# Side-chain substitutions in a minibinder against MepH

A tryptophan carried on a loop is the most distinctive residue of this site on the murein DD-endopeptidase MepH from Enterobacteriaceae. The target is paired here with a helical minibinder of 72 residues. Nothing was measured experimentally; all structures and binding effects are computational predictions.

Target sequence: MAIHRLEQQLGKPYVWGGTRPDQGFDCSGLVFYAYNKILEAKLPRTANEMYHYRRATIVANNDLRRGDLLFFHIHSREIADHMGVYLGDGQFIESPRTGETIRVSRLAEPFWQDHFLGARRILTEETIL

Starting binder: GESEGEIFAKALYEALKQLKKSTKDKKYRKKISKIMKDYEKAMKKNGSGSMTEDEAEHFLFDFVMLLYEINQ

Predicted structure:
């Protein structure tokens, strides 16, 4: 299961361009690793490409489900430069930044609220192998 | 010639050097050093001071996140 694959990476380091458990992960590399084994059409590599991916459904903030991709804008107003995966109950898993490890964070934190760009759903009966 | 992104990244690297000089907190000094090291690795890997677009985005992201943390 994709969520289980994500949770297995807790505590592993953030690494620029990382996509492997033995290396570590950047924000989108974690999702790329966990999701692309189970998707019919693979996710693109970067957070911004995933945010604009035509096979993903736009999700309203009040409709978040476990497995939805959450996108943030850190240094740009309109470009998704960070992301994580919703776990339910206001929590998401992320590979955050250099010097940190994969962790569970809360959407209600002011920082994440202030930088939230939107959510996308890719895990459906139509997209899963 | 150098891309605009490469010129910008080099300027950020110099800014990190100055920020480290003015930062007393050991936690943030370590983070600055690690970000600088990652930049240096990327420049060394690619030769003559060249970064990929992806590497430049990561570097900028780390820099901006650091500023948010320090300025809390």
């Amino acid at each position: 299961m994709a969520i289980h694959r994500l949770e297995q990476q807790l505590g592993k380091p953030y690494v620029w361009g990382g996509t492997r458990p033995d290396q570590g992960f950047d924000c989108s590399g974690l999702v790329f690793y966990a999701y692309n084994k189970i998707l019919e059409a693979k996710l693109p590599r970067t957070a911004n490409e995933m945010y604009h991916y035509r096979r993903a459904t736009i999700v309203a903030n009040n409709d978040l489900r476990r497995g939805d991709l959450l996108f943030f804008h850190i240094h740009s107003r309109e470009i998704a430069d960070h992301m994580g995966v919703y776990l339910g109950d206001g929590q998401f898993i992320e590979s955050p930044r250099t010097g940190e490890t994969i962790r569970v964070s809360r959407l209600a934190e002011p920082f994440w609220q202030d930088h939230f760009l939107g959510a996308r759903r890719i895990l459906t009966e139509e997209t899963i192998l | 010639g150098e891309s605009e992104g490469e010129i910008f990244a080099k300027a950020l690297y110099e800014a990190l050097k100055q920020l480290k000089k003015s930062t007393k907190d050991k936690k943030y000094r370590k983070k600055i050093s690690k970000i600088m090291k990652d930049y240096e690795k990327a420049m060394k890997k690619n030769g003559s001071g060249s970064m990929t677009e992806d590497e430049a985005e990561h570097f900028l992201f780390d820099f901006v996140m650091l500023l948010y943390e320090i300025n809390q």

In the starting model, binder residues Asp38, Met51, Glu55, His58 and Phe59 surround target Trp16. The binder's second helix passes the target loop running from Arg97 to Glu100, while its third helix extends across target Ile74 and Phe111. Each variant carries substitutions in the binder and is compared with its parent, the incumbent, which is the best design up to that point.

## Variant 1

The combination p.Glu55Val + p.Leu60Thr + p.Asp62Glu is predicted to be severely damaging. In the incumbent's third helix, Glu55 rests on target Trp16, Leu60 meets target His75, and Asp62 hydrogen-bonds to target Trp16 and Thr98, including the threonine's backbone. The variant cannot be placed reliably on the target. A longer glutamate may overshoot the geometry of these hydrogen bonds, although the three substitutions are not separated.

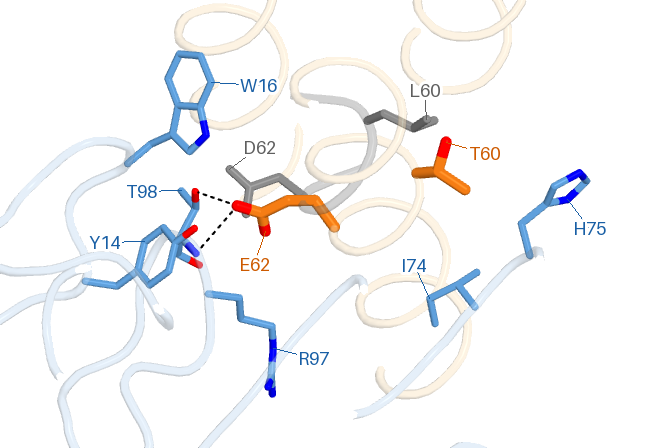
Substitutions p.Asp62Glu + p.Leu60Thr, with old side chains in gray, new ones in orange, and target residues including Trp16, His75 and Thr98 in blue. Throughout, dashed lines are the polar contacts of just the one model drawn; the description keeps to bonds found in a majority of the models.

## Variant 2

On its own, p.Lys34Leu is predicted to be damaging. Binder Lys34, in the second helix, lies against target Thr98, whereas leucine only grazes target Thr98 and Gly99. Some contacts form elsewhere, but binder Asp38 and Met51 both leave target Trp16. Poorer enclosure of the tryptophan may contribute to the loss in this background.

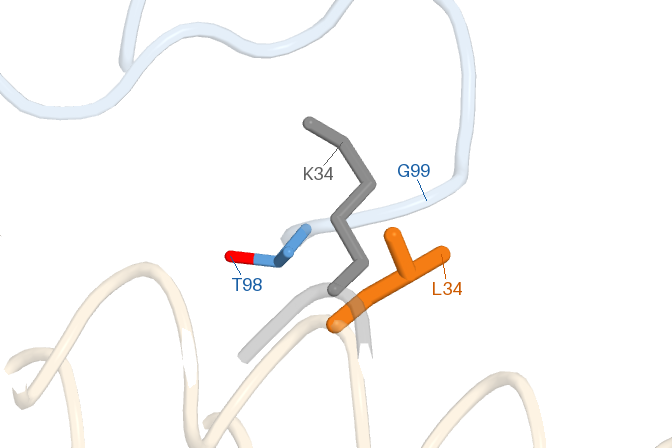
Substitution p.Lys34Leu beside target Thr98 and Gly99.

## Variant 3

A severely damaging effect is predicted for p.Phe61Gly. The incumbent's Phe61 projects from the third helix against target Ile74, His82 and Arg97, and without it no dependable complex emerges. This single substitution isolates the position's importance. Glycine probably leaves a cavity where the ring sat, and its flexibility may also weaken the helix.

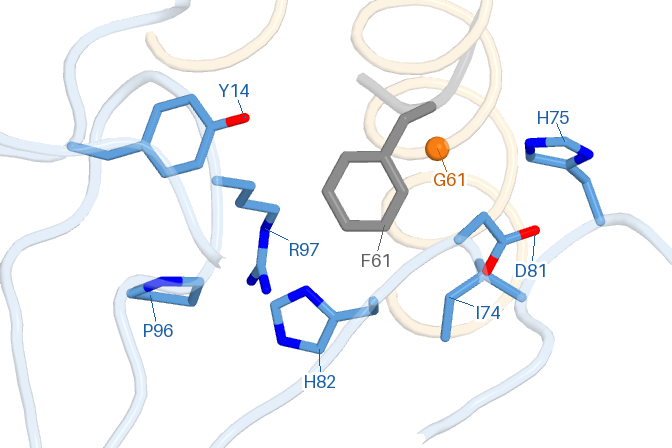
Substitution p.Phe61Gly among target residues including Ile74, His82 and Arg97.

## Variant 4

The pair p.Glu6Gln + p.Asp38Ala is predicted to be advantageous and gives a new incumbent. Binder position 6, in the first helix, has no persistent target contact before or after. In the second helix, Ala38 keeps the aspartate's contact with target Trp16, while binder Lys34 loosens from target Thr98. A methyl group plausibly suits the indole ring better than a carboxylate, which is costly to remove from water, but a contribution from binder Gln6 cannot be excluded.

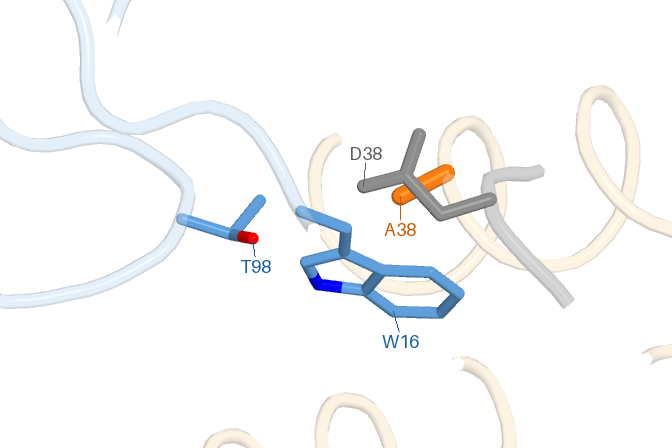
Substitution p.Asp38Ala with target Trp16 and Thr98.

## Variant 5

Together, p.Gly5Glu + p.Leu66Ile are predicted to be damaging. Neither position, in the first and third helices respectively, engages the target steadily in either design. Binder His58 exchanges packing for a hydrogen bond at target Tyr14, and binder Met65 and Tyr68 lose their packing against target Ile74 and His115. Direct contacts do not explain the result.

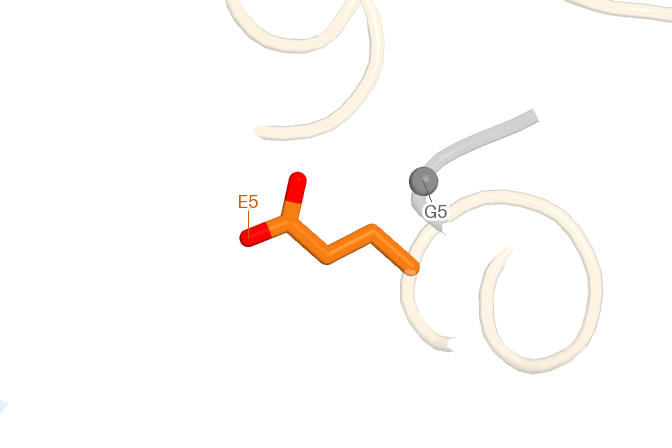
Substitution p.Gly5Glu, with no target residue near enough to draw.

## Variant 6

The prediction for p.Ala38Met + p.Leu60Gln + p.Asp62Gln is that it is severely damaging. The incumbent's Ala38 and Leu60 touch target Trp16 and His75, and its Asp62 links target Trp16 to Thr98; the variant has no credible binding mode. Glutamine is longer than aspartate and uncharged, so it may break that link. However, binder position 60 also changes, as in variant 1, and methionine could crowd the tryptophan.

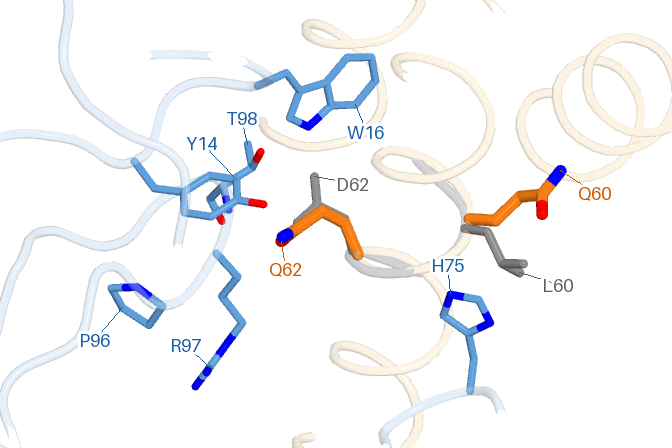
Substitutions p.Asp62Gln + p.Leu60Gln superimposed on the incumbent's pose, near target Trp16, His75 and Thr98.

## Variant 7

Introducing p.Tyr39Val + p.Glu57Arg is predicted to be damaging. Binder Tyr39 and Glu57 only brush target Trp16 and His75, respectively. The valine makes no lasting contact, while the arginine reaches target Ile79 and forms a salt bridge with target Asp81. The binder shifts, however: its Ala38 and Met51 leave target Trp16, and its His58 loses a hydrogen bond to target Asp26. These losses may outweigh the new pairing, and either substitution could cause the movement.

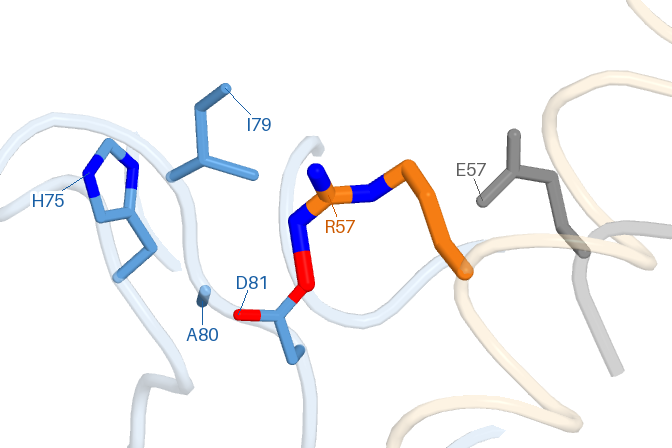
Substitution p.Glu57Arg near target His75, Ile79 and Asp81.

## Variant 8

The set p.Glu57Asn + p.Phe61Val + p.Val64Ile is predicted to be damaging. Along the third helix, Asn57 hydrogen-bonds to target His75, and Ile64 preserves the valine's contacts with target Ile74 and His75. Binder Val61 touches target Ile74 and Asp81 but misses His82 and Arg97, which phenylalanine reaches. Read alongside variant 3, this suggests that a small side chain underfills the space.

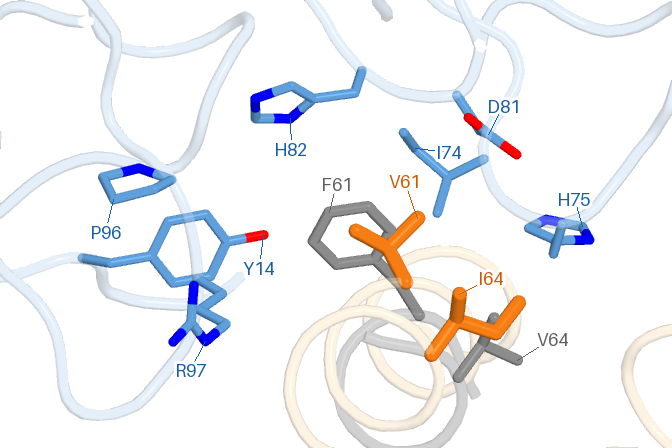
Substitutions p.Phe61Val + p.Val64Ile with target residues including Ile74, His75, Asp81 and His82.

## Variant 9

An advantageous effect is predicted for p.Lys34Leu + p.Glu55Asn + p.His58Lys, and all three are carried forward. In the third helix, Lys58 replaces the histidine's hydrogen bond to target Asp26 with a salt bridge while still lying along target Trp16. Binder Asn55 also keeps contact with the tryptophan, and position 34 remains marginal.

Adding a positive charge and removing a negative one may suit the surroundings of the target aspartate, though no single substitution can be credited. The leucine that is unfavorable alone in variant 2 is accommodated in this setting.

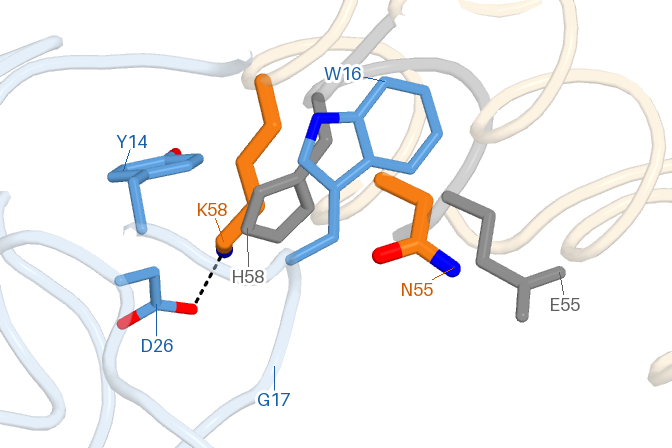
Substitutions p.His58Lys + p.Glu55Asn beside target Tyr14, Trp16, Gly17 and Asp26.

## Variant 10

In combination, p.Leu34Asp + p.Ala38Leu are predicted to be damaging. Binder Asp34 gives up the faint contact with target Thr98 and Gly99. Binder Leu38 reaches both target Trp16 and Thr98, but its second-helix neighbors Ala42 and Ile35 lose those respective partners. The bulkier residue may prop the helix away from the target, although the added aspartate could share the blame.

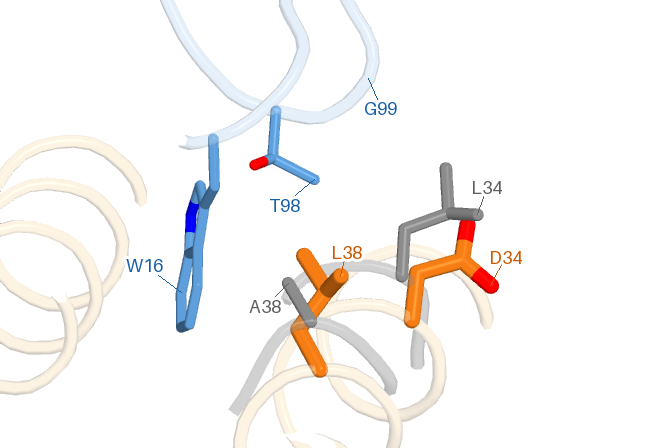
Substitutions p.Ala38Leu + p.Leu34Asp with target Trp16, Thr98 and Gly99.

## Variant 11

The pair p.Asp62Leu + p.Val64Leu is predicted to be severely damaging. The incumbent's Val64 touches target Ile74, and its Asp62 makes hydrogen bonds to target Trp16 and Thr98 that a leucine side chain cannot supply. No reliable bound arrangement is found. Glutamate, glutamine and leucine at binder position 62 all accompany this result, which points to a need for a short hydrogen-bond acceptor, though none is tested alone.

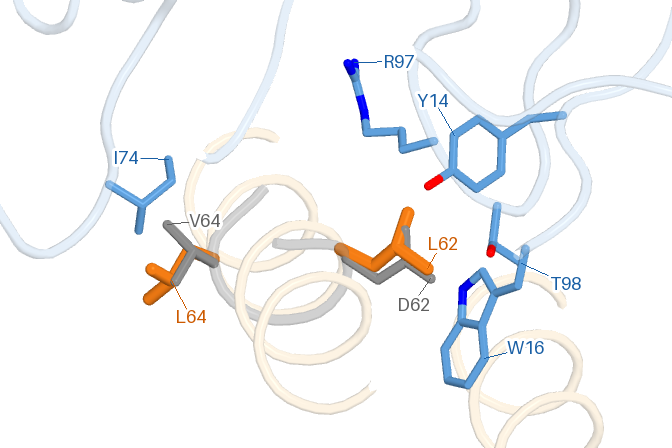
Substitutions p.Asp62Leu + p.Val64Leu overlaid on the incumbent's pose, near target Trp16, Ile74 and Thr98.

## Variant 12

With p.Ala42Gly + p.Glu57Tyr, the predicted effect is damaging. Binder Tyr57 removes a negative charge near target Asp81 and settles against target His75 and Ile79, which looks favorable locally. In the second helix, however, Gly42 loses the alanine's contact with target Trp16. The missing methyl group and glycine's low helix propensity offer a likely explanation.

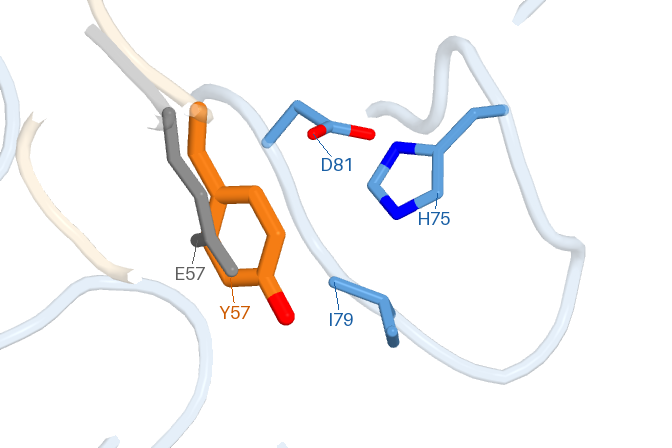
Substitution p.Glu57Tyr next to target His75, Ile79 and Asp81.

## Variant 13

Combining p.Glu57Arg + p.Leu66Ile is predicted to be advantageous, and this variant becomes the incumbent. Binder Arg57 leans on target Ile79 and removes the like-charge approach to target Asp81, without forming a salt bridge here. Position 66 has no stable target contact in either design. Elsewhere on the third helix, Asp54, Leu60 and Val64 gain contacts with target Thr46, Ile74 and Phe111, respectively.

Relief of repulsion may help the helix seat, but it is evidently not sufficient: variants 7, 8 and 12 also remove this glutamate. The accompanying sequence appears to matter.

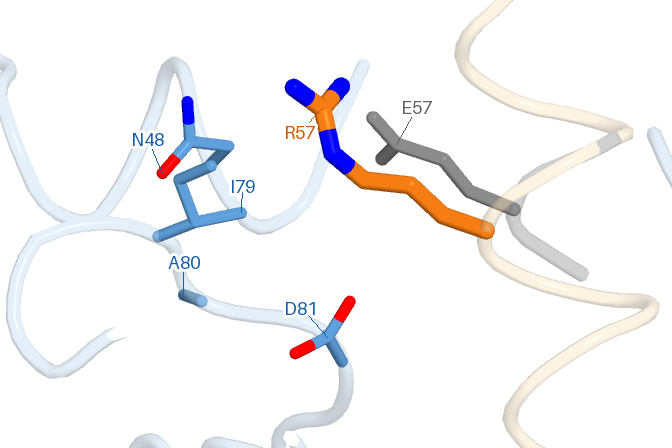
Substitution p.Glu57Arg with target Asn48, Ile79, Ala80 and Asp81.

## Variant 14

The set p.Ala42Ser + p.Lys58His + p.Phe59Ala is predicted to be severely damaging. All three binder positions still touch target Trp16, and His58 trades the lysine's salt bridge for hydrogen bonds to target Tyr14 and Asp26. A retained contact need not be an equivalent one, however. Alanine offers much less surface than phenylalanine, and serine adds polarity, so the hydrophobic shell around the tryptophan is probably poorer.

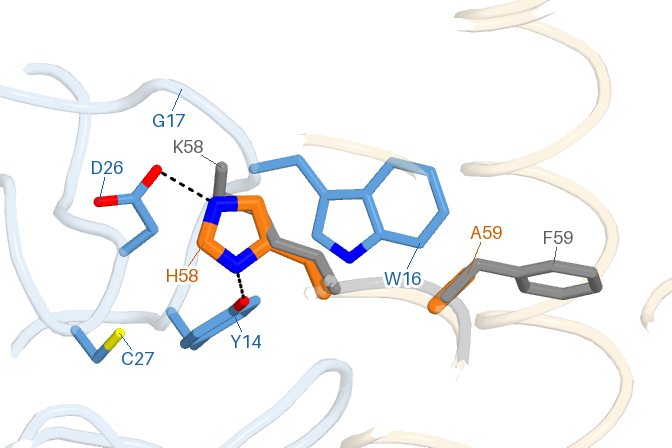
Substitutions p.Lys58His + p.Phe59Ala near target Tyr14, Trp16 and Asp26.

## Variant 15

A strongly damaging outcome is predicted for p.Arg57Val + p.Lys58Val. The incumbent's Arg57 contacts target Ile79, and its Lys58 engages target Trp16 and Asp26; the variant's placement is left uncertain. Valine offers the target aspartate no polar partner, and two adjacent β-branched residues may also destabilize the third helix.

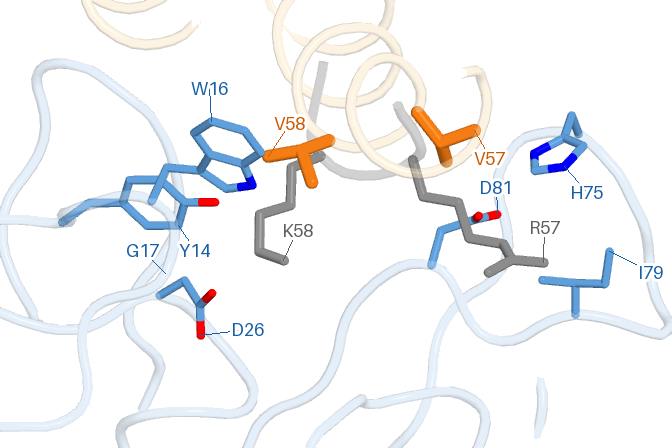
Substitutions p.Lys58Val + p.Arg57Val with target residues including Trp16, Asp26, Ile79 and Asp81.

## Variant 16

The single substitution p.Lys31Asp is predicted to be advantageous and is retained. In the second helix, Lys31 forms a salt bridge with target Glu100. Aspartate instead pairs with target Arg97 and fits against that residue and Gly99. Binder Lys27 takes over the bridge to target Glu100 and hydrogen-bonds to the backbone of target Gly99.

Both charges on this target loop thus gain a second-helix partner. That apparently outweighs the new like-charge approaches, binder Asp31 to target Glu100 and binder Lys27 to target Arg97, and the lost contact between binder Phe61 and that arginine.

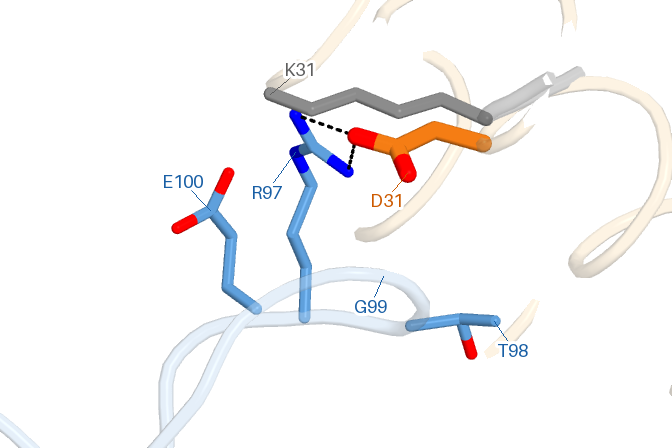
Substitution p.Lys31Asp beside target Arg97, Thr98, Gly99 and Glu100.

## Variant 17

The pair p.Gly5Glu + p.Lys58His is predicted to be tolerated, with essentially no change, so the incumbent stays. Binder Glu5 only skims target His75 and Ile79, where glycine has no regular contact. Binder His58 remains against target Trp16 and hydrogen-bonds to target Tyr14 and Asp26, which may compensate for the lost salt bridge. This suggests that the damage in variant 14 arises mainly at binder position 59, position 42 or both.

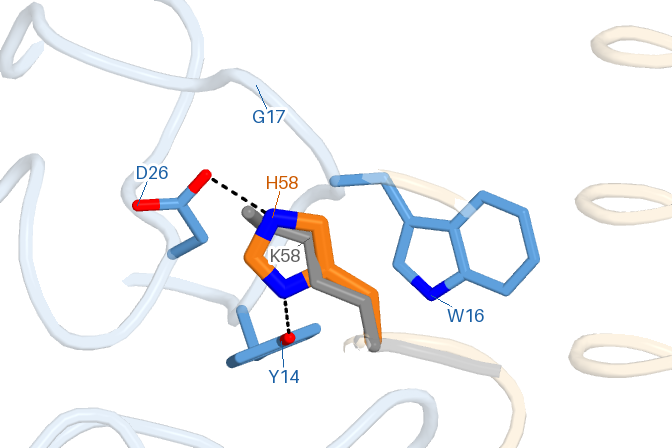
Substitution p.Lys58His with target Tyr14, Trp16, Gly17 and Asp26.

## Variant 18

Alone, p.Gly5Glu is predicted to be neutral, and it is not adopted. Neither side chain at this first-helix position holds a contact with the target. The result supports reading histidine and lysine at binder position 58 as roughly equivalent in this background.

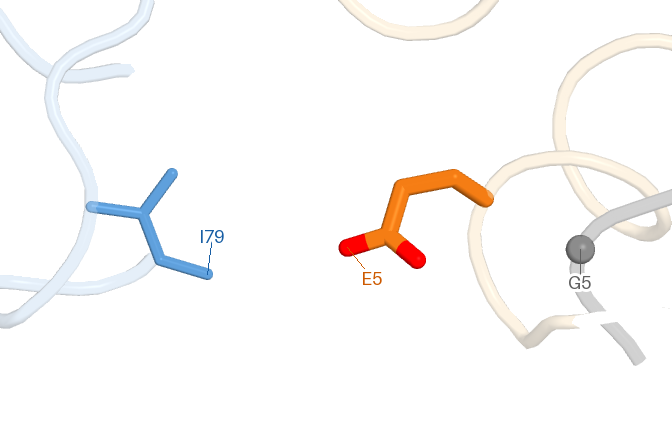
Substitution p.Gly5Glu with target Ile79.

## The resulting design

Variant 16 is the best design overall, and its predicted binding is far better than that of the starting binder. It carries p.Glu6Gln + p.Lys31Asp + p.Lys34Leu + p.Asp38Ala + p.Glu55Asn + p.Glu57Arg + p.His58Lys + p.Leu66Ile, and its interface is modelled with confidence.

Final binder: GESEGQIFAKALYEALKQLKKSTKDKKYRKDISLIMKAYEKAMKKNGSGSMTEDNARKFLFDFVMILYEINQ

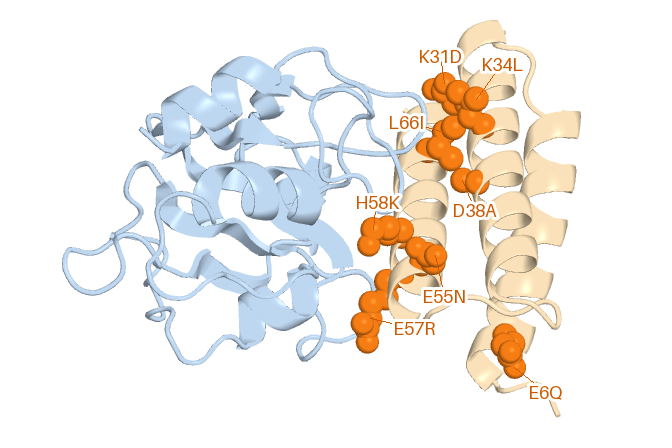
The whole final complex, with the target in pale blue, the binder in pale orange, and side chains that differ from the start as orange spheres.

## What MepH asks of a binder

The predictions favor a close, largely nonpolar enclosure of target Trp16, with alanines at binder positions 38 and 42 and phenylalanine at 59. They favor aspartate at binder position 62, linking target Trp16 and Thr98, and lysine or histidine at 58 as a partner for target Asp26. These preferences are inferred mostly from combined substitutions.

Single substitutions support two further features: a large hydrophobic side chain, here phenylalanine, at binder position 61 against target Ile74 and His82, and aspartate at binder position 31, which works with Lys27 to complement target Arg97 and Glu100. Arginine at binder position 57 can suit the surface around target Ile79 and Asp81, depending on the rest of the sequence.

The predictions argue against replacing binder Asp62, shrinking binder Phe59 or Phe61, adding bulk at position 38, placing glycine at 42, or leaving target Asp26 without a polar partner.